Student: The target is LicR_1, from Enterobacteriaceae, possibly just one domain of it: MISTARIGEKDKPVIMIAPFPTDYQLEQIGKLVLVDRTRPWMLDKYFDASHFRIVEGEIDQQTLFKTLCDQLHEEGFVDAAFLDSVIEREAIVSTLLGDGIALPHALGLLAKKTVVYTVLAPQGIAWGDETAHVIFLLAISKSEYEEAMAIYDIFVTFLRERAMTRLCACQNFTQFKTVAMECVSRF

The starting binder is a nanobody: QVQLVESGGGLVQPGGSLRLSCAASGFTFSKYVMGWFRQDPGKEREFVAALLVAEGITAYADSVKGRFTISRDNAKNTLYLQMNNPKPEDTAVYYCARGRGGLFARSEVFYDYWGQGTQVTVSS

Predicted structure:
Amino acid sequence: MISTARIGEKDKPVIMIAPFPTDYQLEQIGKLVLVDRTRPWMLDKYFDASHFRIVEGEIDQQTLFKTLCDQLHEEGFVDAAFLDSVIEREAIVSTLLGDGIALPHALGLLAKKTVVYTVLAPQGIAWGDETAHVIFLLAISKSEYEEAMAIYDIFVTFLRERAMTRLCACQNFTQFKTVAMECVSRF
Amino acid sequence: QVQLVESGGGLVQPGGSLRLSCAASGFTFSKYVMGWFRQDPGKEREFVAALLVAEGITAYADSVKGRFTISRDNAKNTLYLQMNNPKPEDTAVYYCARGRGGLFARSEVFYDYWGQGTQVTVSS
Repeated sequence: MISTARIGEKDKPVIMIAPFPTDYQLEQIGKLVLVDRTRPWMLDKYFDASHFRIVEGEIDQQTLFKTLCDQLHEEGFVDAAFLDSVIEREAIVSTLLGDGIALPHALGLLAKKTVVYTVLAPQGIAWGDETAHVIFLLAISKSEYEEAMAIYDIFVTFLRERAMTRLCACQNFTQFKTVAMECVSRF
Repeated sequence: QVQLVESGGGLVQPGGSLRLSCAASGFTFSKYVMGWFRQDPGKEREFVAALLVAEGITAYADSVKGRFTISRDNAKNTLYLQMNNPKPEDTAVYYCARGRGGLFARSEVFYDYWGQGTQVTVSS
């Protein structure tokens, strides 16, 4: 068992946590000193219960996109053009990463404020010739480019932990956040 | 079936230039994000640049901005990396890769096919 590096009041060990990816740890010396809390903090900042849905039954991808993007537009996160950009981006090449996780997003940095809209679809949503079960619609602001890269790191942990089944079994945002926090805390 | 074949690597002097090519086949080139990564021995692959082939929109790692240019020739299904003013720290094996993430997804996990790599050595 390999202990994680110490942080906190500068030298106290963090609770013994599952091993971090080796490459990730070696790259993140400054983050090891500063923030085991970077990814948990990103979850708190950009994932919220008001941007979370569980979809039962059949809904098509375009209806899902319209529903999510219309809400974000009404809330001031994006302009009205955002929906068409998301549709256009998805049509170029699917944002399904495998393991049932999709990351729809716009062609550019079109959001006024950064947010992640989470959708759990236990029965699946048709996504081209495949099926999506966990969908993260990304609205990323130009002013938050560095944080956008960190949001993608969260999704990397979900893939490495094979988290789709556990995430998709969640019945509310509190359960989702607990599972997501477990995933990002292990790295 | 999907193939990505890099070429154009070699020895280059600091301040010179070199152009890498990546011949793509087995898929519809214009439907994808394409990227260049590089790797030093014993280290993970490092993102260099990406291009949304249909639109020509590009993204670069900070370490290469202003010196490297990613481009493509859709008629030849070929991706390019023009390396101007290379530095010794640019010495690495360079990989062409096909992406399914957004243009700003920099982790190799968002790329599903990879070439064999071509060595670039910047002499001191």

Where does it sit?

Tutor: Against helices bearing the target's Arg89, Tyr145, Met149 and Tyr152, and loops including His105 to Leu109. Nothing here is measured: structures are predicted, and each effect is judged by a computed interface score. Numbering is sequential along each chain. Changed residues are the binder's, and their partners the target's.

Student: Take threonine in place of Val33, which has no steady contact, and phenylalanine in place of CDR3's Gly102, which grazes Arg89, His105 and Tyr152.

Tutor: This design is superior by the score and becomes the baseline. The pose shifts, and Phe102 rests against the target's Thr95, Leu97, Leu103, His105 and Tyr152, plausibly filling empty space. Thr33 makes no lasting contact, though its effect isn't isolated.

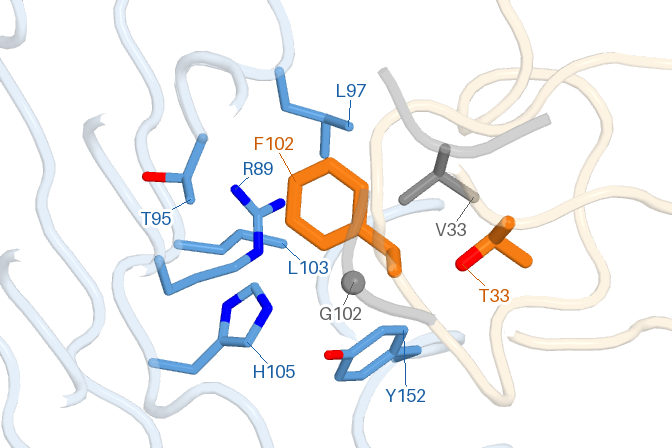
Phe102 and Thr33 with target Leu97, His105 and Tyr152; close-ups show old side chains gray, new ones orange and target residues blue. Each close-up shows one of several predicted models, with close polar atoms joined by dashes; the text follows the consensus of the predictions, so the two can differ.

Student: What about aspartate in place of that Phe102, and isoleucine in place of Phe104, which touches Leu109, Tyr145 and Met149?

Tutor: Far superior, so both carry forward. Asp102 forms a salt bridge with Arg89 and hydrogen bonds to His105 and Gly108's backbone, while Ile104 keeps only Tyr145. The binder's Leu103 gains His105 and Leu138. Satisfying polar groups may suit position 102 better than covering them.

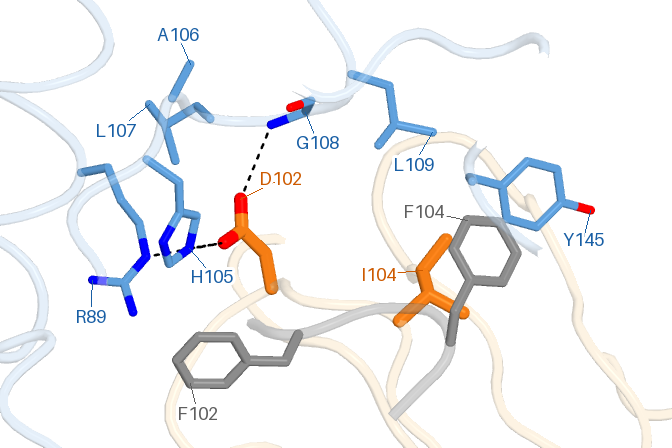
Asp102 and Ile104 with target Arg89, His105, Gly108 and Tyr145.

Student: Glycine in place of Ala105, which brushes Met149 and Tyr152, and proline in place of Arg106, which lies on Met149 and pairs with Asp153?

Tutor: The score rates that far inferior, and no reliable pose emerges. Proline cannot keep the salt bridge, and both changes could disturb the loop's shape.

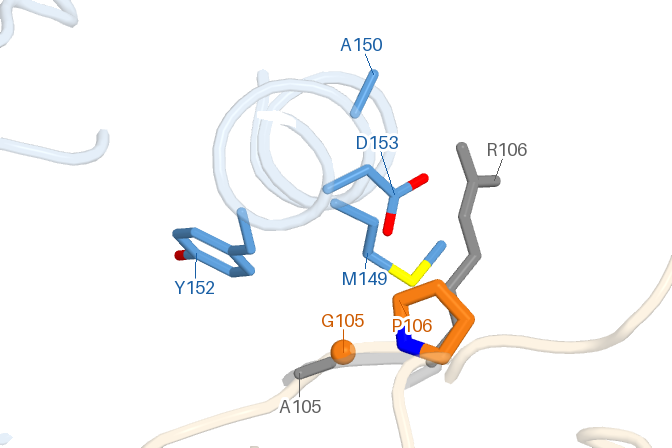
Gly105 and Pro106 with target Met149, Tyr152 and Asp153.

Student: Phenylalanine in place of CDR2's Leu52, currently without a steady partner, and valine in place of Ile104, on Tyr145?

Tutor: Far inferior to the baseline. Phe52 only skims Gly108, Val104 trades Tyr145 for Met149, and the binder's Arg106 loses Asp153. The shorter side chain may seat CDR3 differently, or the ring may fit poorly.

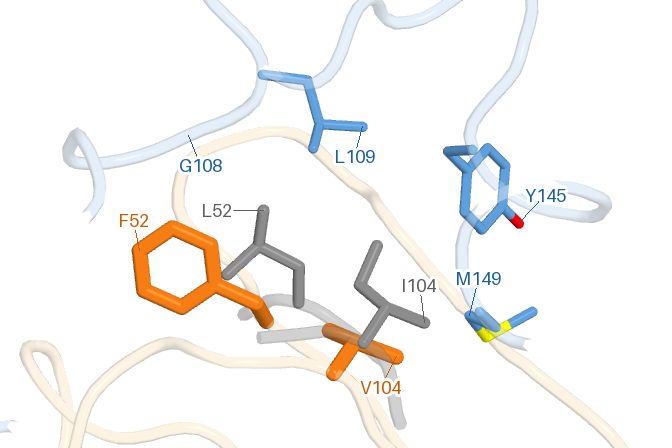
Phe52 and Val104 with target Gly108, Tyr145 and Met149.

Student: Phenylalanine in place of Arg100, lightly touching Arg89, Val93 and Leu97, and leucine in place of Ile104?

Tutor: That is inferior by the score. Phe100 meets Thr95 and Leu97, and Leu104 keeps Tyr145, but the pose moves. The binder's Asp102 loses its salt bridge and Thr58 its backbone bond to Tyr145, perhaps outweighing the added packing.

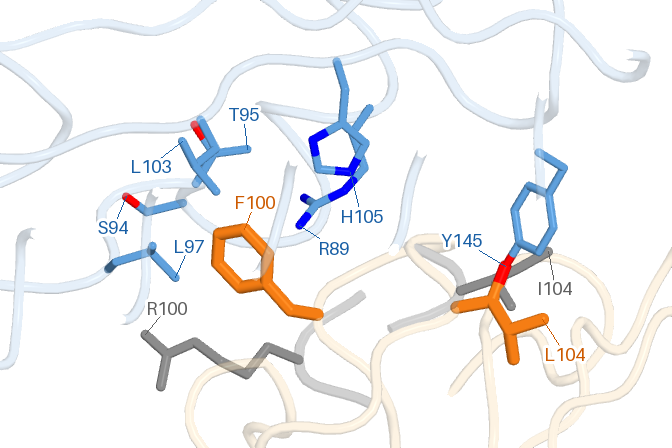
Phe100 and Leu104 with target Thr95, Leu97 and Tyr145.

Student: Leucine in place of Ser107, which grazes Asp153 and Val156, and valine in place of Glu108, which has no stable contact?

Tutor: The pair comes out far inferior. Leu107 presses on Asp153 and Val156, while Val108 finds no partner. The pose shifts, and the binder's Leu103 loses Leu138. Covering a charged aspartate with a hydrocarbon may be costly.

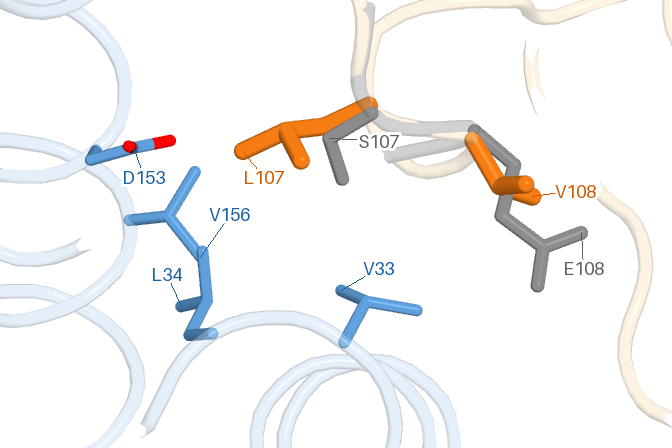
Leu107 and Val108 with target Asp153 and Val156.

Student: Phenylalanine in place of CDR1's Tyr32, just reaching Ile92, and serine in place of Asp102, which holds Arg89, His105 and Gly108?

Tutor: Superior, and this is the new baseline. Phe32 settles on Ile92 and Val93, a hydrophobic patch that probably suits a ring without a hydroxyl. Ser102 hydrogen bonds to the backbone of Ala106 and Leu107, so the position needn't be charged. The binder's Lys31 also gains a salt bridge with Glu88.

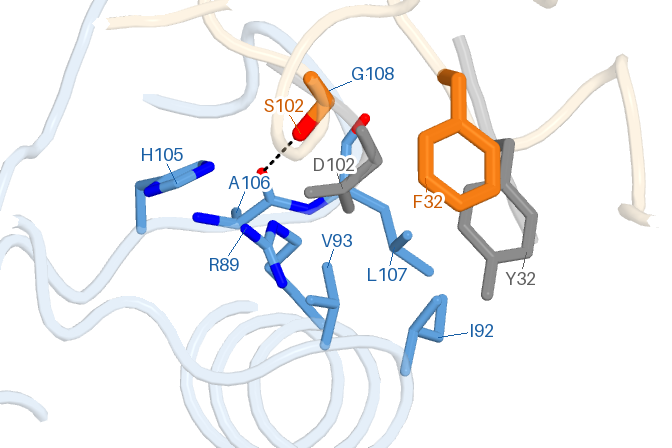
Phe32 and Ser102 with target Ile92, Val93, Ala106 and Leu107.

Student: Phenylalanine in place of Leu52, now against Leu109, and serine in place of Arg100, now hydrogen bonded to Arg89 and Leu96?

Tutor: By the score, far inferior. Phe52 has no steady partner. Ser100 keeps the backbone bond to Arg89 and touches Val93, but loses Leu96, presumably for lack of reach. The binder's Arg106 also parts from Asp153.

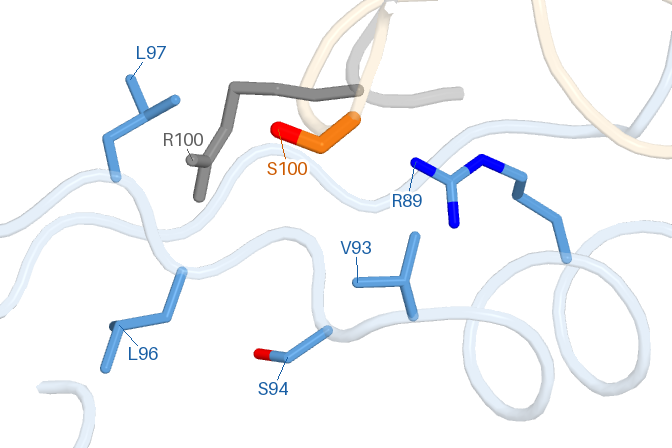
Ser100 with target Arg89, Val93 and Leu96.

Student: Tyrosine in place of Phe32, on Ile92 and Val93, and phenylalanine in place of the binder's Leu103, on His105, Leu138 and Tyr152?

Tutor: This design is far inferior. Tyr32 loses Val93. Phe103 keeps all three partners, yet neighbouring Ser102 loses both bonds to the target's backbone, suggesting that the larger ring displaces the loop.

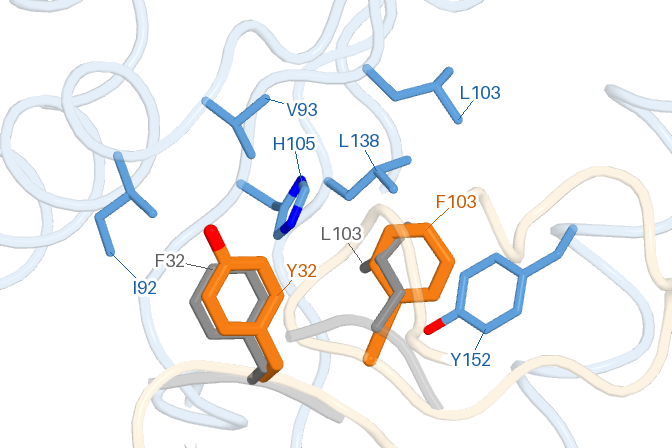
Tyr32 and Phe103 with target Ile92, Val93, His105, Leu138 and Tyr152.

Student: Asparagine in place of Leu52, on Leu109, and leucine in place of Ala59, on Met149?

Tutor: Far inferior, with the binder's placement uncertain. An amide is probably a poor partner for Leu109, and position 59 may lack room for leucine.

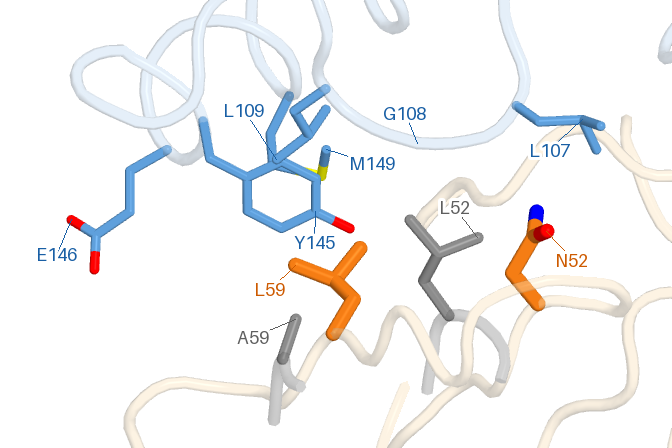
Asn52 and Leu59 with target Leu109 and Met149.

Student: Glutamine in place of that same Leu52, and leucine in place of Ala105, which now sits against Tyr152?

Tutor: Also far inferior, without a trustworthy pose. Lost hydrophobic contact at Leu109 or crowding at Tyr152 could be responsible.

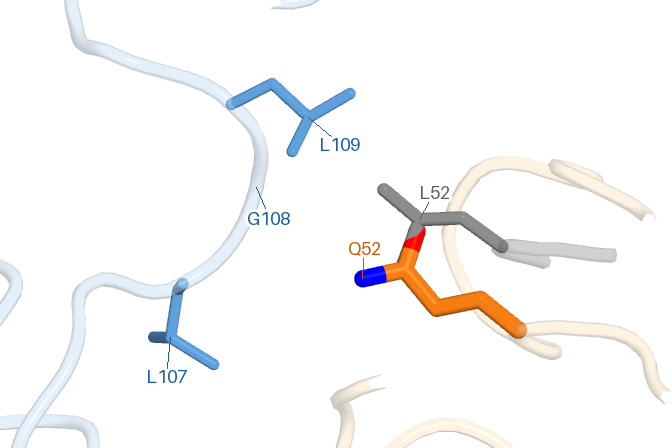
Gln52 with target Leu107, Gly108 and Leu109.

Student: Glutamate in place of Arg100, bonded to Arg89 and Leu96, and tyrosine in place of the binder's Leu103, on His105, Leu138 and Tyr152?

Tutor: The result is far inferior, and the prediction settles on no dependable arrangement. Glutamate cannot donate a hydrogen bond to Leu96's backbone, and tyrosine may be too bulky.

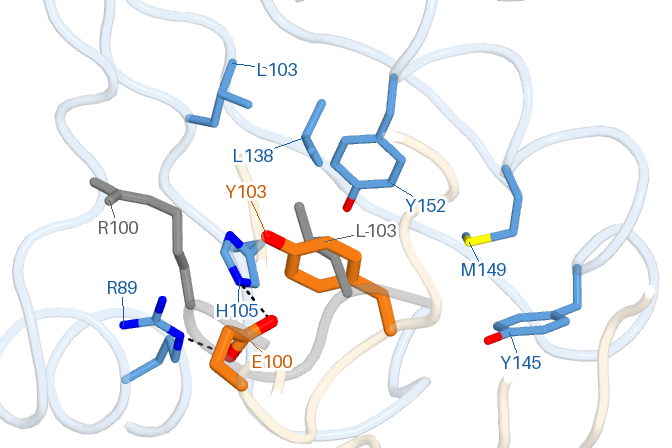
Glu100 and Tyr103 with target Arg89, His105, Leu138 and Tyr152.

Student: Serine in place of Glu55, paired with Lys142, and tyrosine in place of Phe110, which touches the target's Leu97, Leu103, Tyr152 and Val156?

Tutor: That scores as far inferior, leaving the pose unresolved. Serine gives up the salt bridge, and tyrosine likely pushes a hydroxyl into a largely hydrophobic pocket.

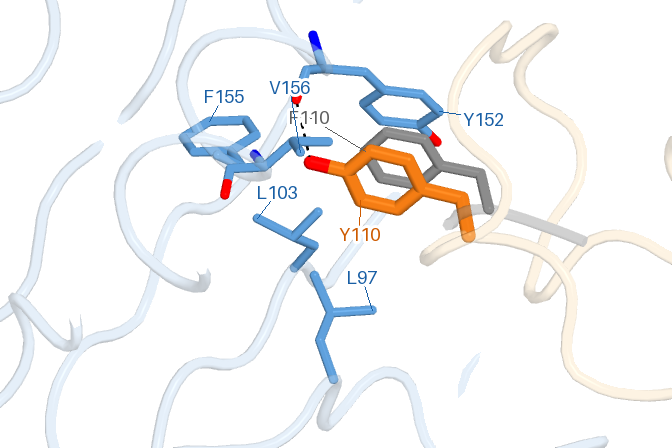
Tyr110 with target Leu97, Leu103, Tyr152 and Val156.

Student: Tryptophan in place of Phe32, on Ile92 and Val93, and asparagine in place of the binder's Leu103, on His105, Leu138 and Tyr152?

Tutor: Far inferior by the score. Trp32 keeps both partners, and Asn103 hydrogen bonds to Tyr152 but loses Leu138 as the pose shifts. The new bond may not repay the lost hydrophobic packing.

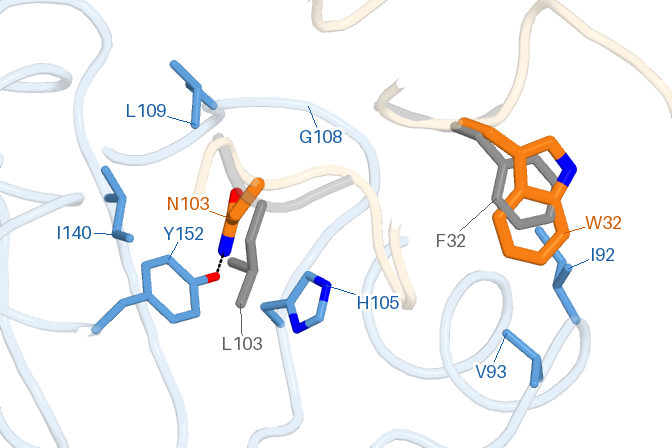
Trp32 and Asn103 with target Ile92, Val93, His105 and Tyr152.

Student: Glycine in place of Ser102, bonded to Ala106 and Leu107, and phenylalanine in place of Ile104, on Tyr145?

Tutor: Restoring these starting residues proves far inferior. Phe104 touches Tyr145 and Met149, but Gly102 merely brushes Arg89 and His105. Without a side chain there, the loop probably loses an anchor.

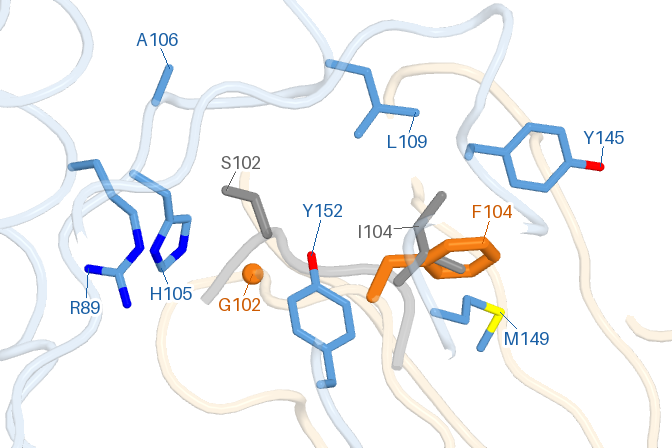
Gly102 and Phe104 with target Arg89, His105, Tyr145 and Met149.

Student: Proline in place of Glu55, paired with Lys142, and glutamine in place of Ser107, lightly touching Asp153 and Val156?

Tutor: The score puts it far below the baseline. Gln107 hydrogen bonds to Asp153 and meets Tyr152 and Val156, but Pro55 has no steady contact, and the binder's Lys31 loses Glu88 and Ile92. Two lost salt bridges may outweigh the gains.

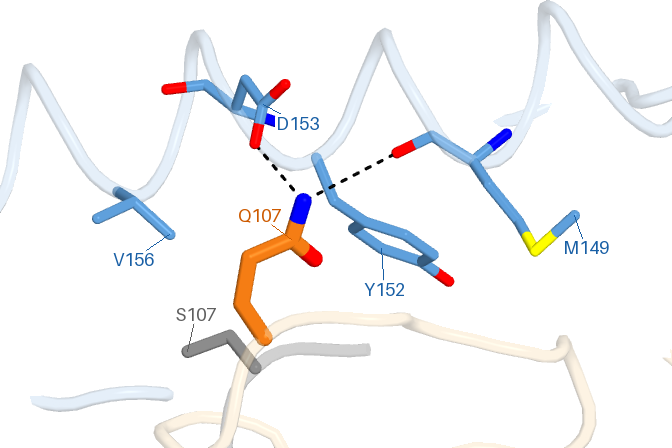
Gln107 with target Tyr152, Asp153 and Val156.

Student: Which design is best overall?

Tutor: The one carrying Phe32, Thr33, Ser102 and Ile104. It is far superior to the start by the score, with a confidently predicted interface: QVQLVESGGGLVQPGGSLRLSCAASGFTFSKFTMGWFRQDPGKEREFVAALLVAEGITAYADSVKGRFTISRDNAKNTLYLQMNNPKPEDTAVYYCARGRGSLIARSEVFYDYWGQGTQVTVSS

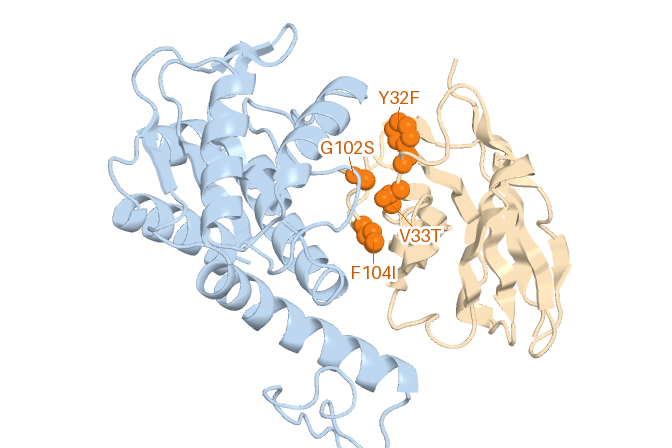
The final complex, target pale blue and binder pale orange, with changed side chains as orange spheres.

Student: So what does this target want?

Tutor: The predictions favor a CDR3 with a small polar residue at 102, hydrogen bonding to the target's loop backbone. Hydrophobic binder residues surround it: Leu103 against His105, Leu138 and Tyr152, Ile104 against Tyr145, and Phe110 against Leu97, Tyr152 and Val156. From the other loops, Phe32 covers Ile92 and Val93, and Leu52 meets Leu109.

They also favor keeping the binder's Arg100 for its hydrogen bonds, and its Lys31, Glu55 and Arg106 opposite the target's Glu88, Lys142 and Asp153. They weigh against rings or amides at binder positions 52 and 103, a hydroxyl on Phe110, larger residues at 59, 105 and 107, and proline at 55 or 106. Because changes come in pairs, each single-position preference remains an inference.